Interface edits to a minibinder against an EsaB/YukD family protein

Target, an EsaB/YukD family protein from Erysipelotrichales: MDKILISLYVPSIRQSYDVFIPNHIKIQSLVELLASTVENISMNEYITSHEEVLCNEDGTVMDEKKFLADYQVQNGDKLMLI

Starting minibinder, 89 residues: GKTFFDIVKAIFDEAEKKSGEKPTLLSALKNVLGDEGAENFIKAAKELGLLKPDEPLNDVTAERFLKKWAKANKASPKVRALFDKAAAQ

The two are predicted to dock like this:
Amino acid sequence: MDKILISLYVPSIRQSYDVFIPNHIKIQSLVELLASTVENISMNEYITSHEEVLCNEDGTVMDEKKFLADYQVQNGDKLMLI
Amino acid sequence: GKTFFDIVKAIFDEAEKKSGEKPTLLSALKNVLGDEGAENFIKAAKELGLLKPDEPLNDVTAERFLKKWAKANKASPKVRALFDKAAAQ
Repeated sequence: MDKILISLYVPSIRQSYDVFIPNHIKIQSLVELLASTVENISMNEYITSHEEVLCNEDGTVMDEKKFLADYQVQNGDKLMLI
Repeated sequence: GKTFFDIVKAIFDEAEKKSGEKPTLLSALKNVLGDEGAENFIKAAKELGLLKPDEPLNDVTAERFLKKWAKANKASPKVRALFDKAAAQ
């Protein structure tokens, strides 16, 4: 089982977090997990809109129906929760 | 070249300024893309119907732009390519 360490930028609160994420996860589930995690670690500065998307550094929006593994994310990659 | 991450960061950093300055999407983009690059990016975004560049930039308008970009990008990879081309000039 591989976990990936990524840098998650959350533009709306202007914060970045280093988070471990499972590679074998559906994007829809990962977005929900990340939004919930950010609410917690930001001490509720971030409030989920339930419409977030996950985007990589070059602007590719990840499809909710696909798996994280489909996007070949590597350790150290920058992702954005939008 | 600048990435989309760099552009997003510049937009939200500029939107945070509340000191009486009147930040716009154009002023934010000049900081990261230079004058010509910013104007080309804005021209492309306007042609795609994504924004009005003279609109005041704040948390609401920055987030609105970003969500419009995400929706358009998801619907058409061609939208992404036009922005990249404008940013490279």

The site combined nonpolar surface from target Y9, P11, M80 and I82 with the charged R14 and an acidic loop running from E57 to V61. The starting binder met it mainly through helix 1, with further contacts from helices 4 and 5. All structures and binding outcomes here were predicted in silico, and none was measured. Each variant was compared with the parent sequence, meaning the best design up to that point.

Variant 1. The edits were A15Y in helix 1 and A70E in helix 4, where the alanines had only grazed target R14 and V53, respectively. Predicted binding was far worse than that of the parent sequence, and both edits were dropped. No reliable complex emerged. Either larger side chain may have lacked room.

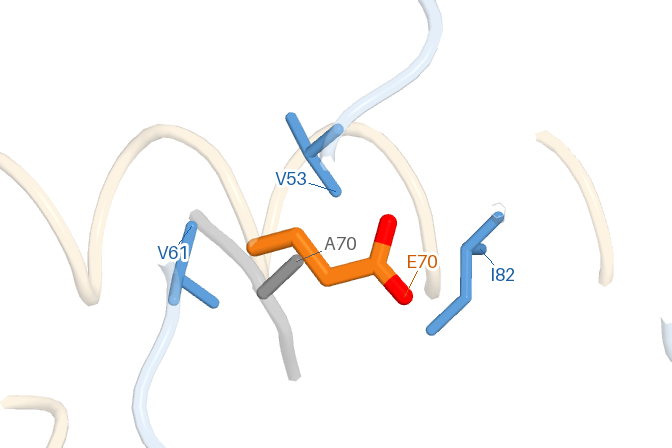
Binder edit A70E near target V53, V61 and I82, with the old side chain gray, the new one orange and target residues blue. In every panel, a dashed line is a polar contact in that particular model; the text follows the consensus of the predictions, so the two can differ.

Variant 2. F4M and F12Y changed helix 1. F4 had lain against target D58, G59 and M80, and F12 against P11 and S12. In the model, this variant outperformed the parent sequence and replaced it. M4 kept a backbone hydrogen bond to target E57 but packed only against G59, Y12 added packing against R14, and binder L66 loosened from P11 and I82. A flexible methionine may have suited the loop, or tyrosine the polar edge, but neither edit was tested alone.

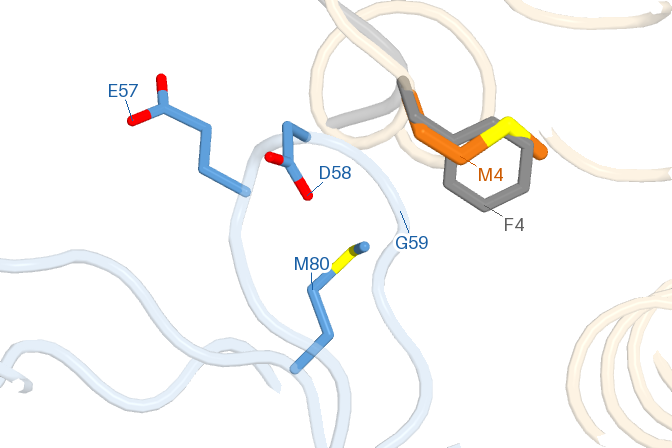
Binder edit F4M with target E57, D58, G59 and M80.

Variant 3. K9S shortened a helix 1 lysine that had brushed target Y9. The model suggested that this hindered recognition, so K9 stayed. Serine formed a hydrogen bond to Y9, which apparently did not make up for the lost length or positive charge.

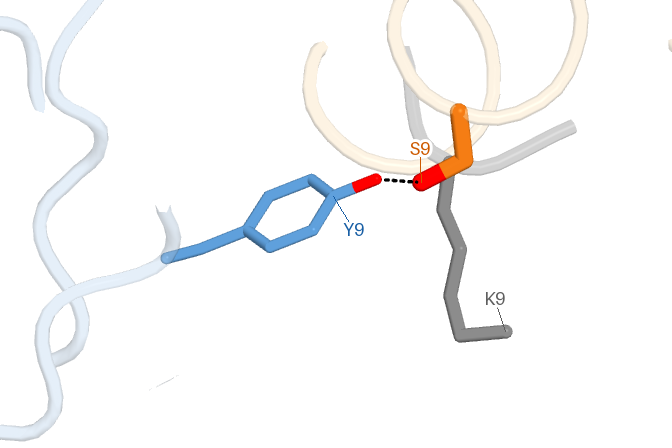
Binder edit K9S beside target Y9.

Variant 4. R80K, in helix 5, replaced an arginine that had made a salt bridge with target D58 and a hydrogen bond to T60. Computed binding was on par with the parent sequence, which was retained. Lysine traded those bonds for packing along D58, G59 and T60, suggesting that another long, positive side chain could serve here.

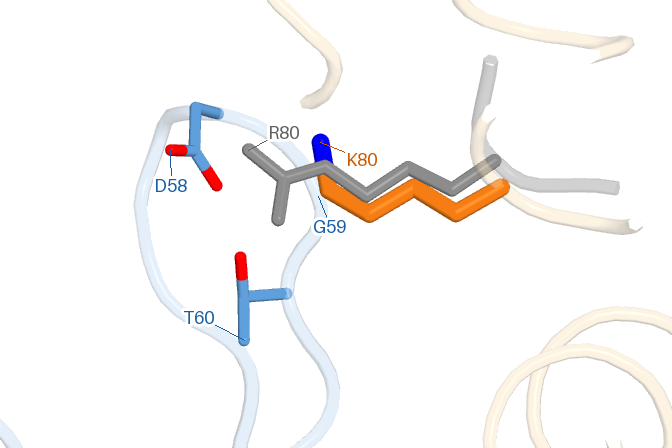
Binder edit R80K with target D58, G59 and T60.

Variant 5. E16P and R80S replaced the salt-bridge partners of target R14 and D58, respectively. The variant was predicted to underperform the parent sequence by a wide margin and was discarded. Its placement on the target was uncertain. Proline may have distorted helix 1, and losing both charge pairs probably added to the cost.

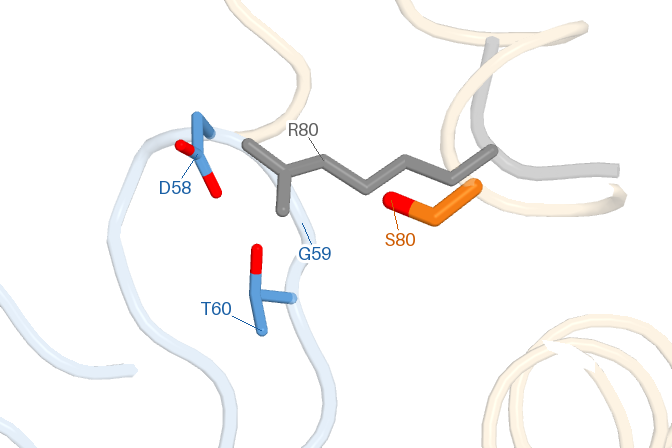
Binder edit R80S with target D58, G59 and T60.

Variant 6. K9S was combined with the reversion Y12F. K9 had lightly touched target Y9, while Y12 had covered P11, S12 and R14. The model indicated poorer recognition, and neither edit was kept. S9 only skimmed Y9, and F12 preserved the tyrosine's contacts. Since K9S alone had caused a similar setback, the tyrosine hydroxyl may have mattered little.

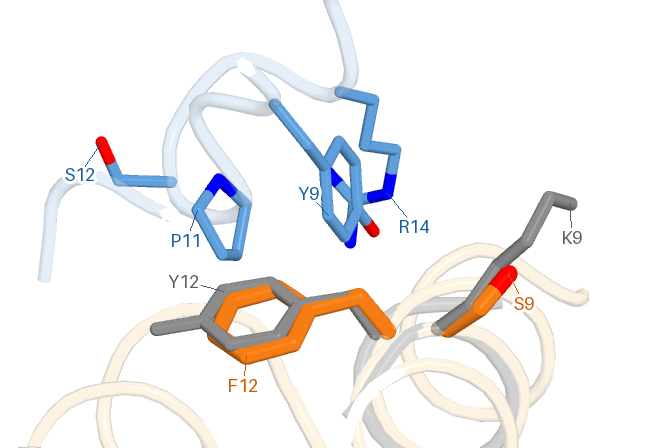
Binder edits Y12F and K9S with target Y9, P11, S12 and R14.

Variant 7. Y12D removed the ring lying over target P11, S12 and R14, and L66I altered a helix 4 residue in marginal contact with I82. Expected binding matched that of the parent sequence, which stayed. D12 kept the backbone hydrogen bond with R14 and gained a hydrogen bond to Y9, while I66 packed against P11 and I82. Elsewhere, binder M4 and A70 gained packing, K67 and W69 lost contacts, and D6 approached the like-charged target E57. These gains and losses may have cancelled.

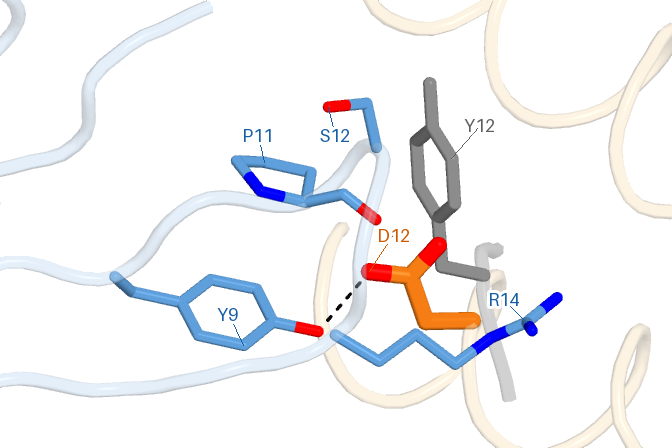
Binder edit Y12D with target Y9, P11, S12 and R14.

Variant 8. N73F replaced a helix 4 asparagine that had rested on target V61. The variant underperformed the parent sequence in the prediction and was set aside. F73 lay against G59 instead, and binder W69 lost its packing with target C55, G59 and V61. The new ring probably displaced the neighbouring tryptophan.

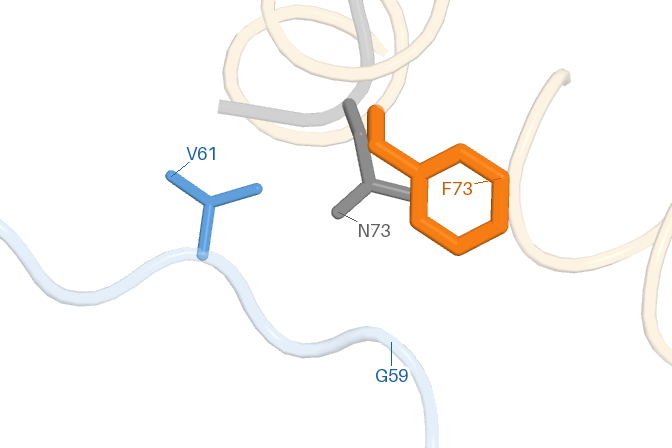
Binder edit N73F with target G59 and V61.

Variant 9. F5I and K9R changed successive turns of helix 1. F5 had sat among target Y9, E57, K78 and M80, with K9 just reaching Y9. The model suggested little effect on recognition, so the parent sequence stood. I5 kept the same neighbours and made a backbone hydrogen bond to E57, R9 packed against Y9, and binder L66 closed on I82. An aromatic ring thus seemed dispensable at position 5, at least alongside R9.

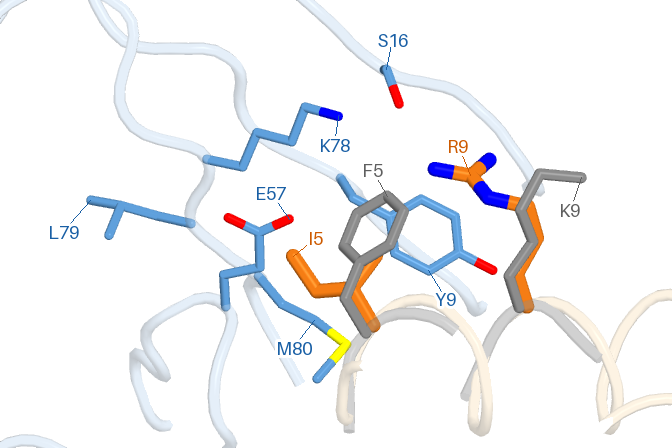
Binder edits F5I and K9R with target residues including Y9, E57, K78 and M80.

Variant 10. M4F and F5W enlarged adjacent residues. M4 had contacted target E57 and G59, and F5 had touched Y9, E57, K78 and M80. Predicted binding fell far below that of the parent sequence, and the pair was rejected. W5 added a hydrogen bond to the backbone of target L79, but the binder shifted, with V8 losing P11 and Y12 losing P11 and S12. The combined bulk likely levered helix 1 away from that part of the site.

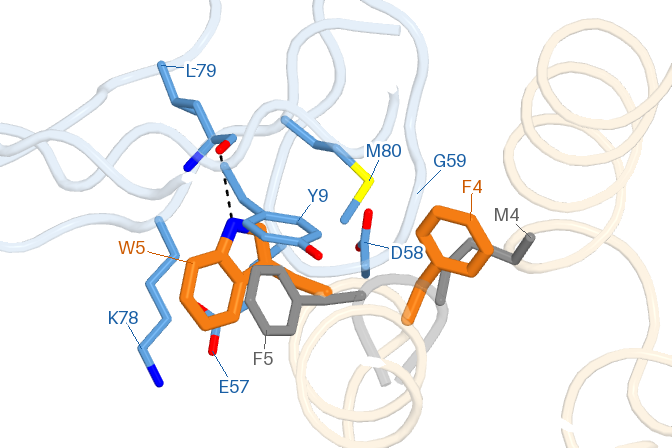
Binder edits F5W and M4F with target residues including Y9, E57, G59, L79 and M80.

Variant 11. F5M replaced the ring among target Y9, E57, K78 and M80, and P53E changed a loop residue with no lasting target contact. This variant was computed to outperform the parent sequence and took its place. M5 kept all those neighbours and made a backbone hydrogen bond to E57, while E53 stayed off the interface. I5 had made that bond too, so methionine's adaptable shape was a likelier explanation, although an indirect effect of P53E could not be excluded.

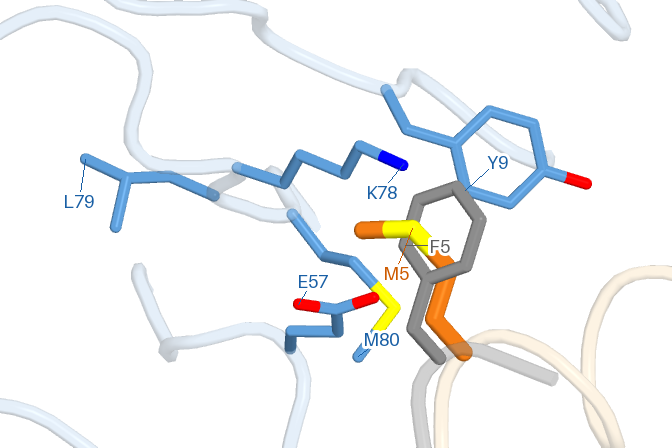
Binder edit F5M with target Y9, E57, K78, L79 and M80.

Variant 12. K9L replaced the lysine now packed against target Y9, and E16R reversed the charge paired with R14. The model suggested severely hindered recognition, and both edits were dropped. L9 still touched Y9, but R16 put a positive charge beside R14 in place of the salt bridge. Repulsion was a plausible cause, possibly compounded by the loss of K9.

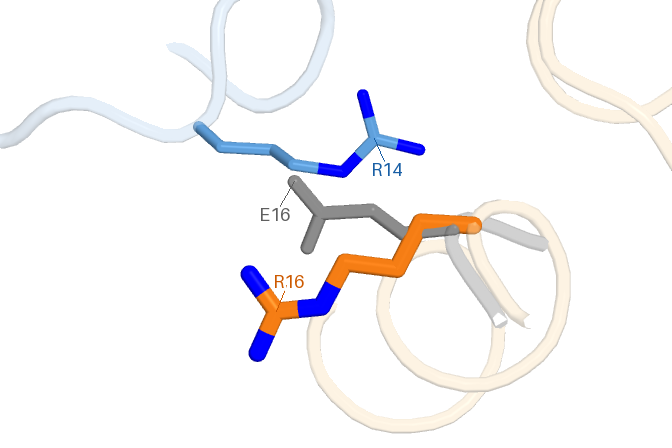
Binder edit E16R beside target R14.

Variant 13. K9V and K67M put nonpolar residues in place of lysines lying against target Y9 and I82, respectively. Modelled binding was much worse than that of the parent sequence, so both lysines stayed. The new residues kept the same partners, and the contacts did not explain the result. Lost positive charge may have mattered against this acidic target.

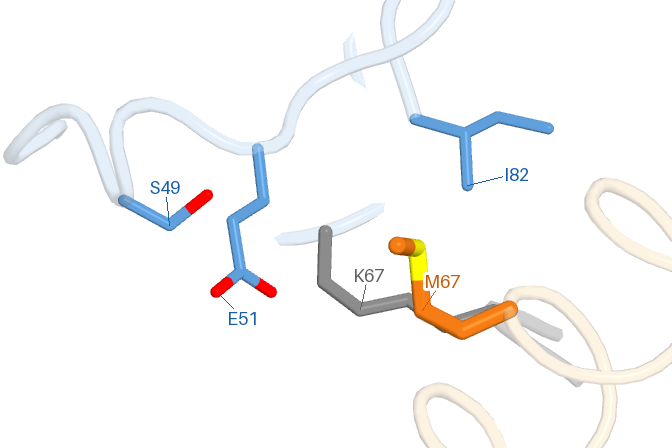
Binder edit K67M with target S49, E51 and I82.

Variant 14. L66E charged a position that had packed against target P11 and I82, and R80I removed an arginine hydrogen-bonded to the D58 backbone. The variant was predicted to underperform the parent sequence greatly and was not kept. E66 retained only I82, I80 touched T60 instead of D58, and binder M4 lost its backbone bond to E57. A carboxylate on nonpolar surface and a looser hold on the acidic loop could both have contributed.

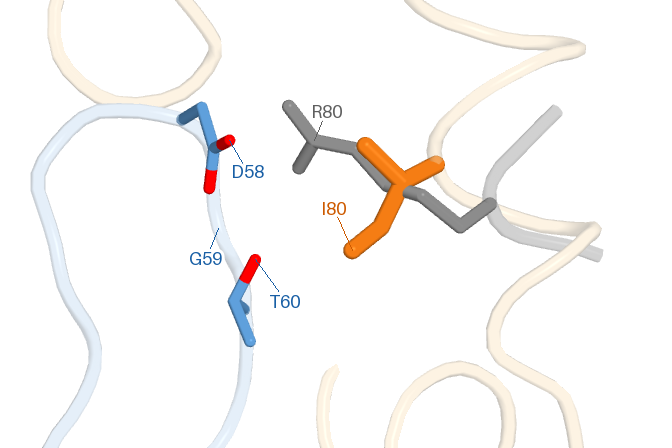
Binder edit R80I with target D58, G59 and T60.

Variant 15. V8H replaced the helix 1 valine nestled against target P11 and M80. The model pointed to far poorer recognition, and V8 stayed. No dependable binding geometry was found. Histidine was probably too large and polar for this close nonpolar contact.

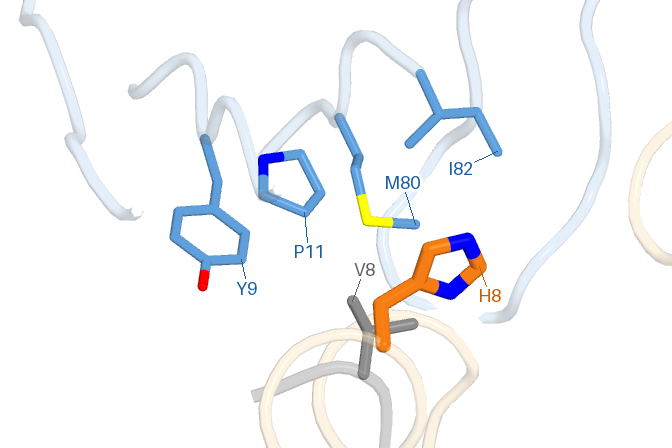
Binder edit V8H with target Y9, P11, M80 and I82.

Variant 16. L66V trimmed the leucine lying against target P11 and I82. Predicted binding was better than that of the parent sequence, and the edit was carried forward. V66 touched only I82, while binder N73 gained a hydrogen bond to the backbone of target G59. The smaller side chain may have let helix 4 settle more favorably against the loop.

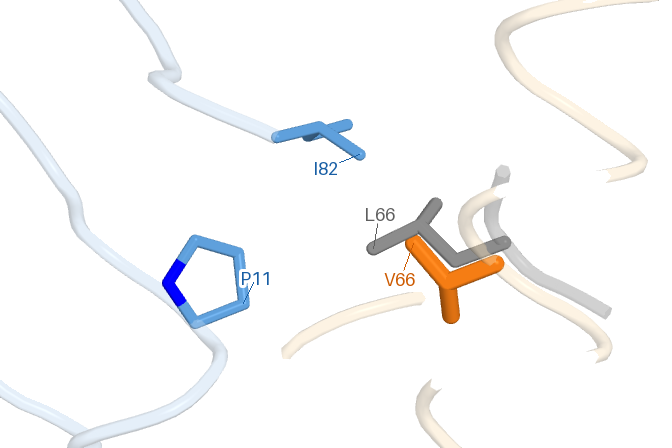
Binder edit L66V with target P11 and I82.

Variant 17. K9L and A15G changed helix 1, where K9 had packed against target Y9 and A15 had grazed R14. In the model, the variant fell far short of the parent sequence and was discarded. The complex could not be placed reliably. Glycine may have destabilized the helix, and the loss of K9 was again a possible factor.

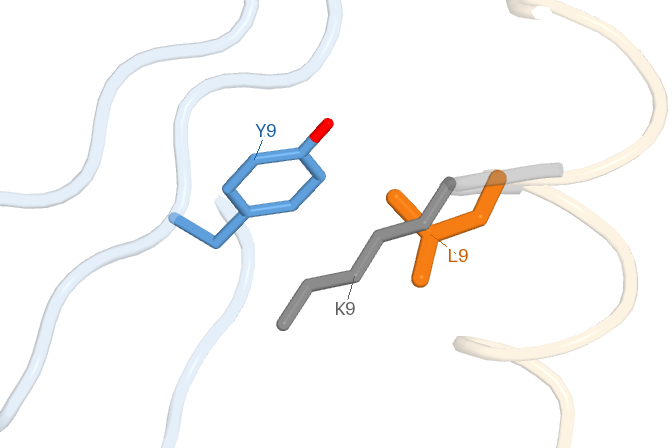
Binder edit K9L beside target Y9.

The best design overall was variant 16, carrying F4M, F5M, F12Y, P53E and L66V. It was predicted to bind far better than the starting design, with a confidently modelled interface.

Final sequence: GKTMMDIVKAIYDEAEKKSGEKPTLLSALKNVLGDEGAENFIKAAKELGLLKEDEPLNDVTAERFVKKWAKANKASPKVRALFDKAAAQ

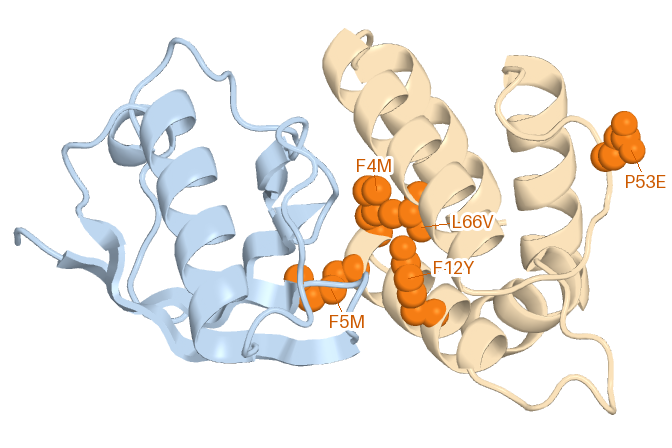
The final complex, with the target pale blue, the binder pale orange and side chains that differ from the start as orange spheres.

The predictions favored a binder anchored by helix 1, with positions 4 and 5 hydrogen-bonded to the backbone of target E57. Flexible methionines suited both positions, and a small nonpolar valine suited position 8 beside target P11. Position 9 did best with a long, positive side chain against target Y9. Position 12 carried tyrosine over target P11, S12 and R14 but appeared more tolerant, while acidic binder residues 16 and 59 paired with R14. Beyond helix 1, the model preferred a compact hydrophobic residue at 66 against target I82, asparagine over phenylalanine at 73, and arginine or lysine at 80 by the acidic loop.

As single edits, histidine at 8, serine at 9 and phenylalanine at 73 were disfavored. Paired edits, where blame was less certain, argued against large rings at both 4 and 5, nonpolar residues at 9, positive charge facing target R14, acidic residues at 66 or 70, uncharged residues at 67 or 80, and proline or glycine within helix 1.